Client: This site on bacterial ferrous iron transport protein A mixes acidic, basic and nonpolar side chains. How does a nanobody satisfy them all?

Target: MLRPLSDLKSGERGIVRELQGGRRLAARLAGLGLTPGALVGVVHNYGRGPLTVAVLHTRVALGLGQAARVLVETTEAER

Starting nanobody: EVQLVESGGGVVQPGGSLRLSCVASRINIGGNAMAWYRQTPGNQRDWLATINDDGDAVYADSVKGRFTVSRDNAKNTVYLQMNSLRPEDTALYYCRDMNRGYWGQGTLVTVSS

Modelled complex:
């Protein structure tokens, strides 16, 4: 199911499907490996403030607002 | 301090429409992404839609084509137009500031025949 990356819990993973925003934001996120089709995993998300995510063997800190603009496909939200 | 106040909830028959409002105070939404969620008893809050600061919007599959999110930055307000309502749309509806993560208190929508 489609969800904002900011809503994934620590330990959940998803496939990037869509980036909401203009070209500048999409280019910045693509430079971090957050492109459609990429696998992303949430390392830390406490629901407030920045998330730490894993993509392309790299850990990246994303602001809540940035993560909210990355739409990911997950199989379910049980974790 | 910061408050998001939803309104416009109520009881409607299936197939009906409602328009929800979310008025923000002590935060200017003009640079923020804003979102709508809903929650049924015993479940997590479900994401429905996000509207970017420039008005661009994305929707969850369950509401795409039926719900429309919009914003009026001059009134510091976000709206959710809900059409073709179904009993499964019955929930407490929340707006959320996606930059800082503030939540509103929710407005109840009941769809029943």
């Amino acid at each position: 199911m489609l969800r904002p990356l900011s809503d994934l819990k620590s330990g959940e993973r998803g496939i990037v499907r869509e980036l909401q925003g203009g070209r500048r934001l999409a280019a910045r996120l693509a430079g971090l490996g957050l492109t459609p089709g990429a696998l992303v995993g949430v390392v830390h998300n406490y629901g407030r403030g920045p998330l730490t995510v894993a993509v392309l063997h790299t850990r990246v800190a994303l602001g809540l607002g940035q993560a909210a603009r990355v739409l990911v496909e997950t199989t379910e939200a049980e974790r | 301090e910061v408050q998001l106040v939803e309104s416009g909830g109520g009881v409607v028959q299936p197939g009906g429409s409602l328009r929800l409002s979310c008025v923000a105070s002590r935060i200017n939404i003009g640079g923020n992404a804003m979102a709508w969620y809903r929650q049924t008893p015993g479940n997590q809050r479900d994401w429905l839609a996000t509207i970017n600061d420039d008005g661009d919007a994305v929707y969850a599959d369950s509401v795409k084509g039926r719900f429309t999110v919009s914003r009026d930055n001059a009134k510091n307000t976000v709206y959710l137009q809900m059409n073709s309502l179904r009993p499964e749309d019955t929930a407490l509806y929340y707006c959320r500031d996606m930059n800082r993560g503030y939540w509103g208190q929710g407005t109840l929508v009941t769809v029943s025949s």

Consultant: It must cover nonpolar surface without stranding charges. All structures and effects here come from computation, not experiment. Numbering is sequential along each chain, and the template is the best design so far.

Client: What about A to D at position 33 with M to F at position 98? The binder's A33 grazes target R69, while M98 touches target A68 and hydrogen-bonds to G65, backbone to backbone.

Consultant: The predicted effect is strongly negative. The mutant cannot be placed reliably. A rigid ring may fit poorly at 98, but either substitution could be responsible.

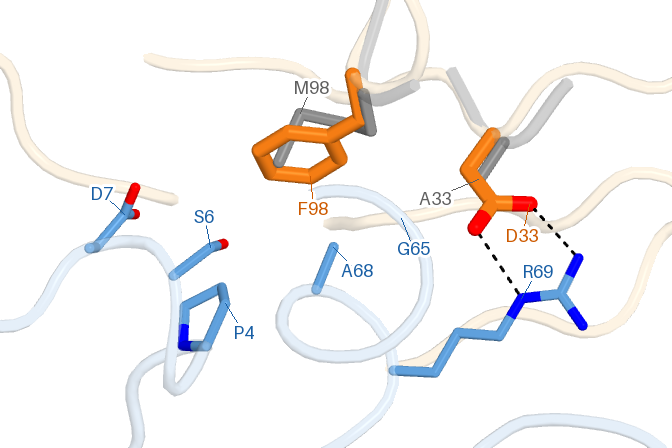
A to D at position 33 and M to F at position 98 near target A68 and R69, with old side chains gray, new ones orange and target residues blue. Each close-up shows one of several predicted models, with close polar atoms joined by dashes; the text follows the consensus of the predictions, so the two can differ.

Client: And Y to G at position 59 with R to N at position 96? Y59 skims target L2; R96 salt-bridges target D7 and hydrogen-bonds to the G47 backbone.

Consultant: Strongly negative in the prediction, with no dependable binding geometry. Removing D7's charged partner is a plausible cause, though glycine might also loosen CDR2.

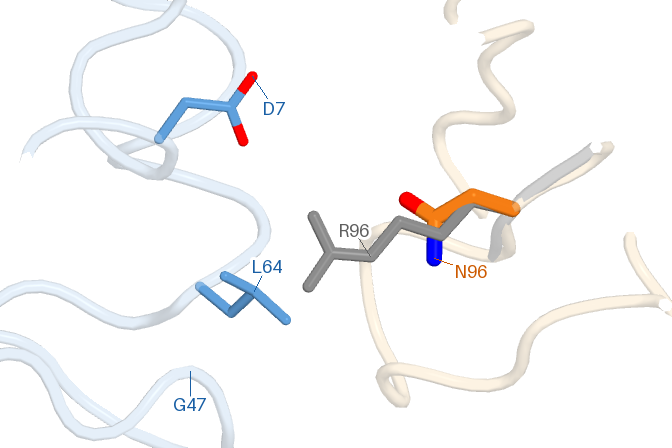
R to N at position 96, superimposed on the template near target D7 and G47.

Client: N to L at position 52 with R to M at position 100? N52 touches target Q20 and R69, hydrogen-bonding to the latter; R100 grazes target L64.

Consultant: The predicted effect is negative, and the placement is uncertain. Leucine's side chain cannot hydrogen-bond, which may contribute.

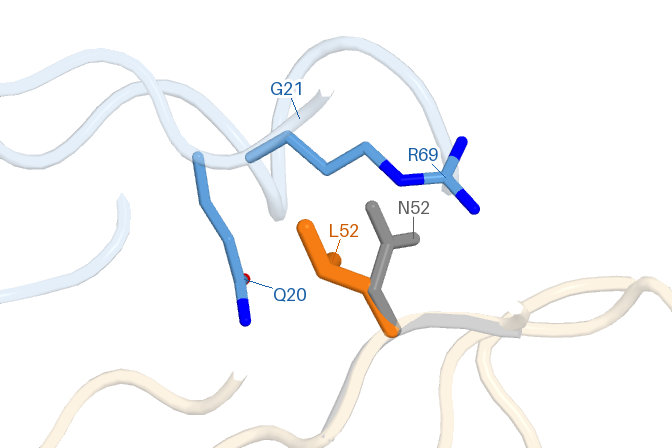
N to L at position 52, superimposed on the template near target Q20 and R69.

Client: V to K at position 58? This CDR2 valine rests against target Q20 and L71.

Consultant: A large positive effect is predicted, making this the template. K58 keeps both contacts and salt-bridges target E18, probably because its hydrocarbon stem replaces valine while its amine reaches the acid. Binder W47 and M98 gain contacts with target L2 and P4 respectively, though the hydrogen bonds to target G47 and G65 disappear.

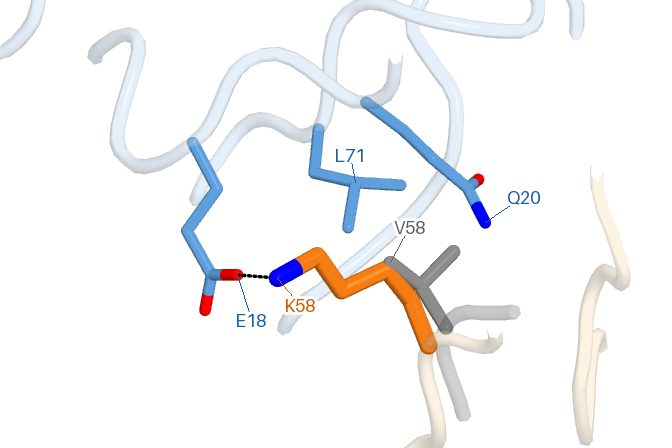
V to K at position 58 beside target E18, Q20 and L71.

Client: N to D at position 52? N52 still touches target Q20 and hydrogen-bonds to R69.

Consultant: The predicted effect is neutral, so the template stays. D52 keeps the Q20 contact, salt-bridges R69 and hydrogen-bonds to the target's G21 backbone. The cost of stripping water from a charge may cancel those gains.

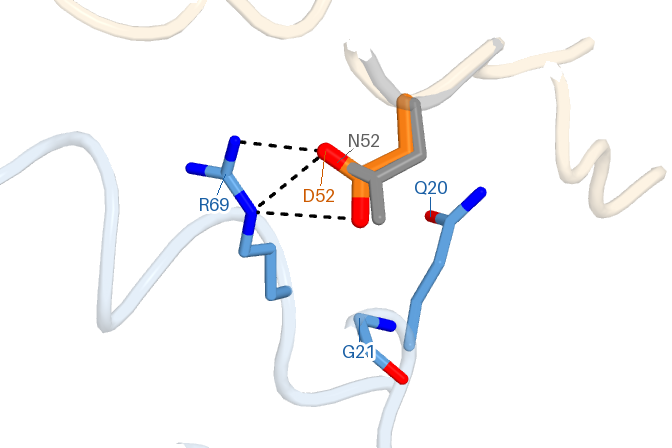
N to D at position 52 beside target Q20, G21 and R69.

Client: I to Y at position 51? I51 only brushes target Q20.

Consultant: Essentially no change is predicted. Y51 makes no lasting target contact, suggesting a peripheral position.

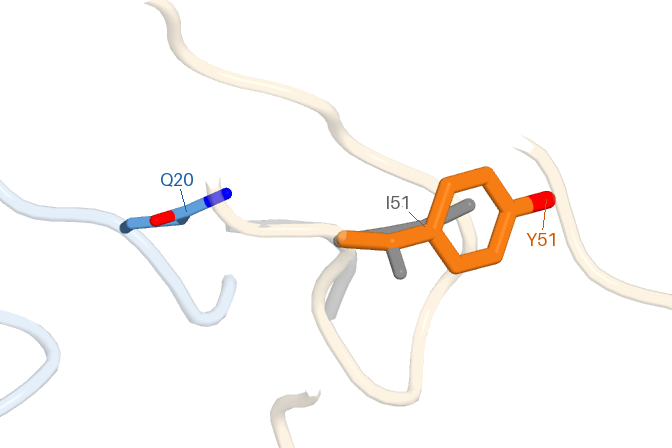
I to Y at position 51 near target Q20.

Client: M to L at position 98? This CDR3 methionine lies against target P4 and A68.

Consultant: Here the predicted effect is strongly negative. L98 retains A68 but loses P4, and binder T50 loses its backbone hydrogen bond to target Q20. Methionine's flexible, unbranched chain seems better suited to spanning this patch.

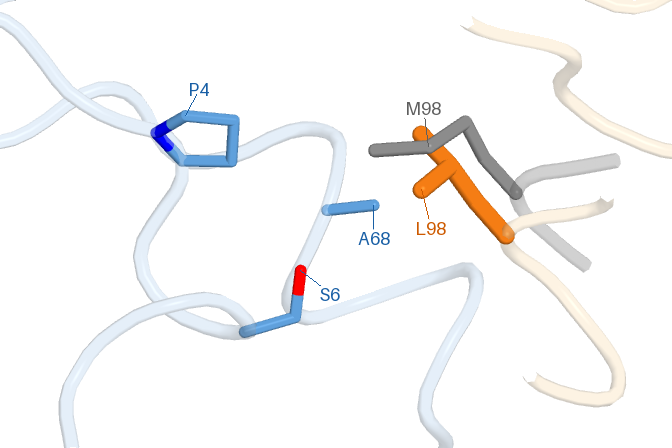
M to L at position 98 beside target P4 and A68.

Client: D to E at position 56 with N to D at position 99? D56's backbone hydrogen-bonds to target Q20; N99 skims target L64, G65 and R69.

Consultant: The predicted effect is positive, and both enter the template. E56 keeps its bond and adds one to the target's G21 backbone, while D99 salt-bridges R69. Either could supply the gain.

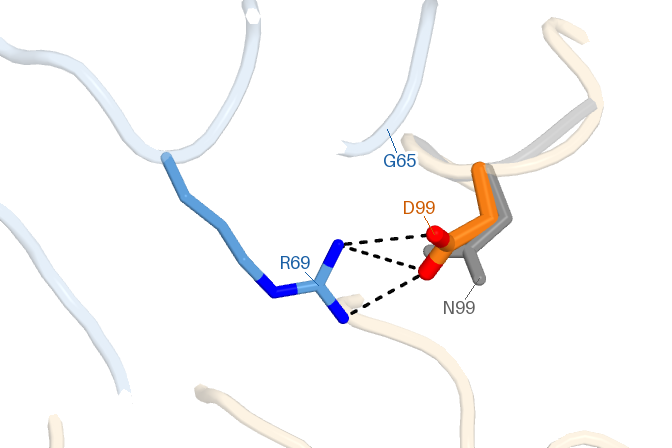
N to D at position 99 beside target G65 and R69.

Client: N to L at position 28 with A to L at position 33? N28 has no stable target contact, and A33 grazes target R69.

Consultant: This mutant is predicted to be neutral, and is not kept. L28 stays clear, while L33 nestles against target A68 and R69. Binder T50 trades packing for a hydrogen bond to target Q20, but N52 loses its hold on Q20 and R69, perhaps offsetting the gains.

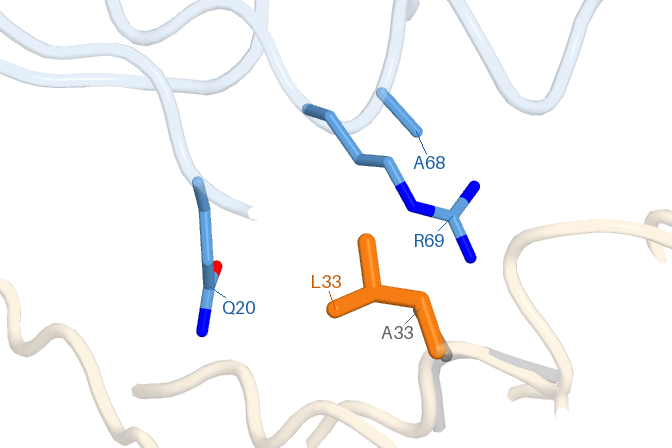
A to L at position 33 beside target A68 and R69.

Client: M to K at position 98 with D to Q at position 99? M98 spans target P4 and A68, and D99 pairs with target R69.

Consultant: The predicted effect is strongly negative, with no trustworthy placement. Putting charge on a nonpolar patch and removing a salt bridge could both hurt.

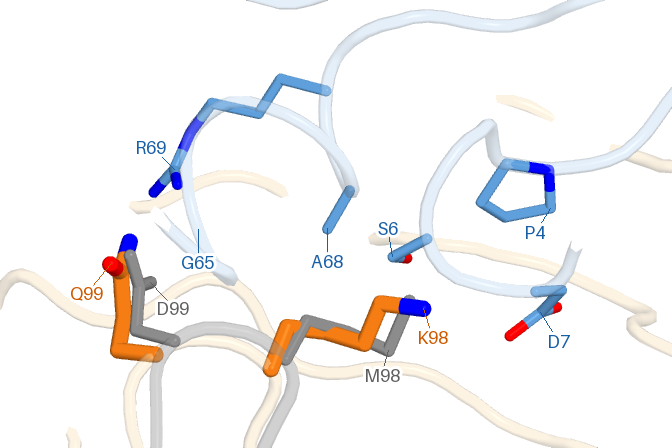
M to K at position 98 and D to Q at position 99, superimposed on the template near target P4, A68 and R69.

Client: N to D at position 52 with R to T at position 100? N52 contacts target Q20 and R69; R100 brushes target L64.

Consultant: The prediction is neutral, leaving the template unchanged. D52 again engages Q20, G21 and R69, and T100 merely brushes L64. Arginine appears dispensable at 100.

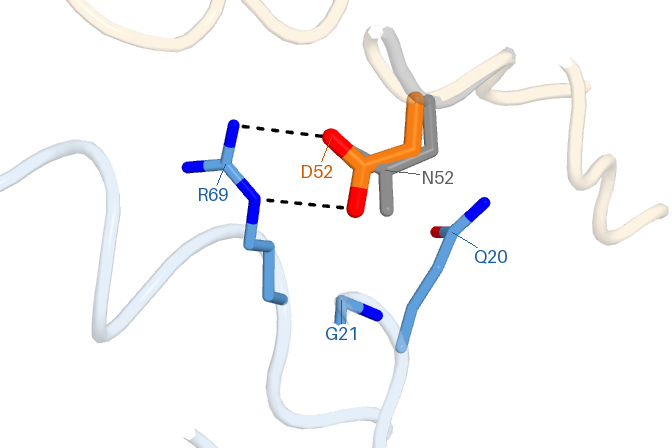
N to D at position 52 near target Q20, G21 and R69.

Client: N to S at position 52 with D to R at position 99? Both existing residues bond to target R69.

Consultant: A large negative effect is predicted, and the mutant's position is unresolved. R99 may repel R69, though serine's share cannot be separated.

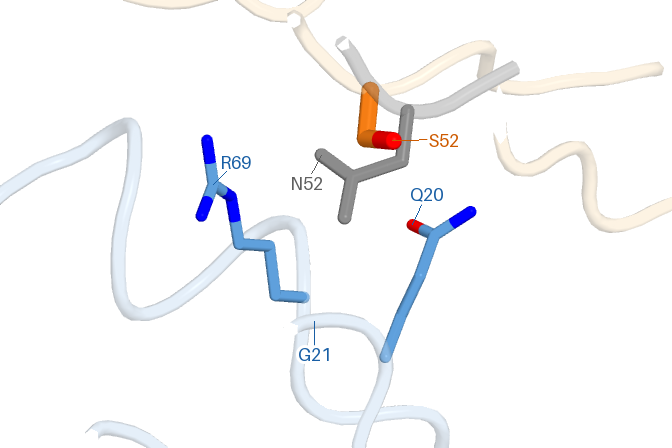
N to S at position 52 near target Q20 and R69.

Client: N to K at position 32 with A to L at position 33? Both CDR1 residues only graze target R69.

Consultant: The predicted effect is positive, so both join the template. L33 again meets target A68 and R69, with the same shifts at binder T50 and N52, and K58 now also lies against target E18. K32 hardly reaches R69, so the contacts do not clearly explain why this pair outperforms the earlier L33 mutant.

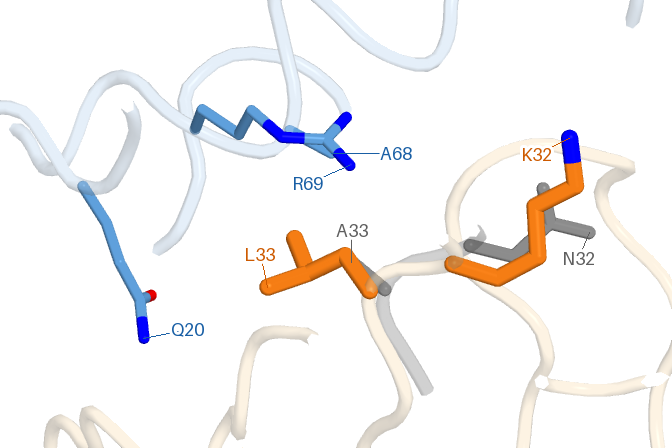
N to K at position 32 and A to L at position 33 near target A68 and R69.

Client: G to K at position 101? This glycine skims target L64.

Consultant: Negative, according to the prediction. K101 touches L64 and hydrogen-bonds to the target's G47 backbone, and binder E56 bonds to target G21, but K58 loses its packing against E18. The loop may need glycine's flexibility more than added contacts.

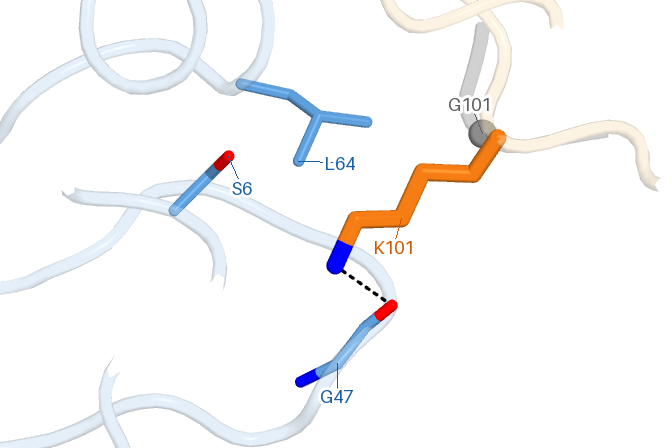
G to K at position 101 beside target G47 and L64.

Client: D to N at position 99? D99 salt-bridges target R69.

Consultant: The predicted effect is negative. N99 only skims target L64 and G65. Binder T50 loses a bond to Q20 and K58 its E18 packing, although E56 bonds to G21. Since the amide is nearly the same shape, charge probably matters here.

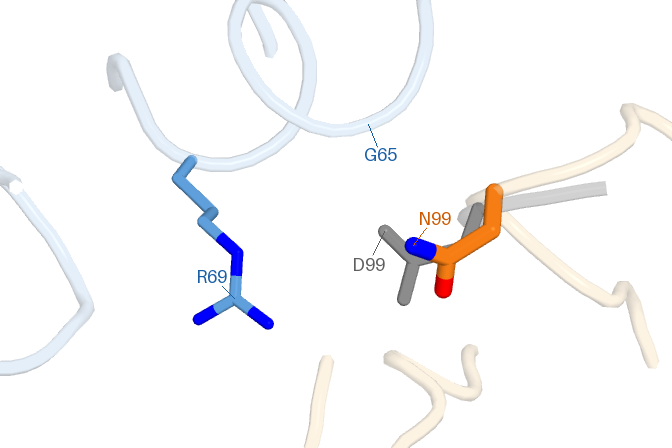
D to N at position 99 beside target G65 and R69.

Client: L to T at position 33 with N to Y at position 52? L33 rests on target A68 and R69; N52 now just brushes target Q20 and G21.

Consultant: The predicted effect is strongly negative. T33 hydrogen-bonds to R69, Y52 presses against Q20 and R69, and binder D53 salt-bridges R69. However, the A68 contact goes, and binder T50 and E56 lose their hydrogen bonds to Q20. The ring may crowd CDR2, but neither substitution is isolated.

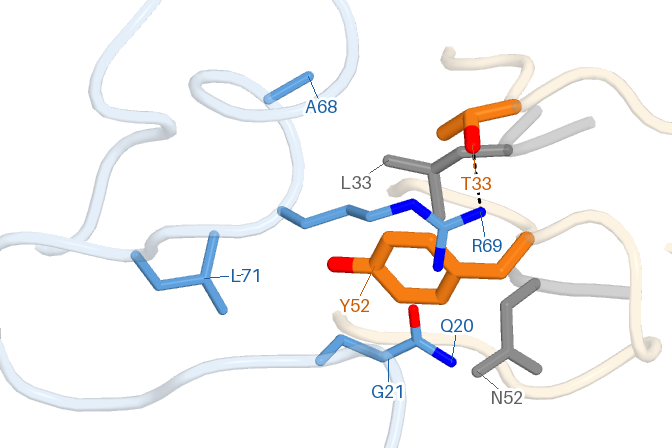
L to T at position 33 and N to Y at position 52 beside target Q20, A68 and R69.

Client: Which design is best overall?

Consultant: The template carrying K32, L33, E56, K58 and D99. Its modelled interface is confident, and its predicted improvement over the start is large.

Final nanobody: EVQLVESGGGVVQPGGSLRLSCVASRINIGGKLMAWYRQTPGNQRDWLATINDDGEAKYADSVKGRFTVSRDNAKNTVYLQMNSLRPEDTALYYCRDMDRGYWGQGTLVTVSS

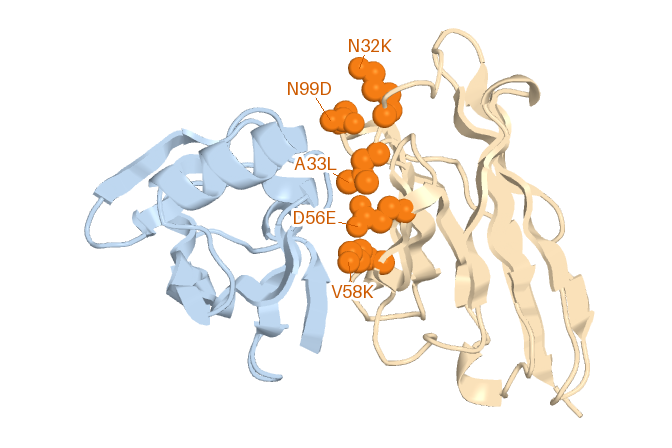
The final complex, with the target pale blue, the binder pale orange and changed side chains as orange spheres.

Client: What does this target want from a binder?

Consultant: The predictions favor matched charges: binder K58 against target E18, D99 against R69 and, less certainly, R96 against D7, which binder Y37 also hydrogen-bonds. They favor nonpolar cover, with flexible M98 across target P4 and A68, L33 against A68 and R69, and W47 over L2, R3, P4 and L71. Binder T50 and E56 supply hydrogen bonds to target Q20.

They argue against leucine at 98, losing the acid at 99, and lysine at 101. Rings or charges at 98 and bulky residues at 52 are also suspect, though they appear only in paired substitutions. Extra contacts alone do not ensure better predicted binding, especially when existing ones are lost.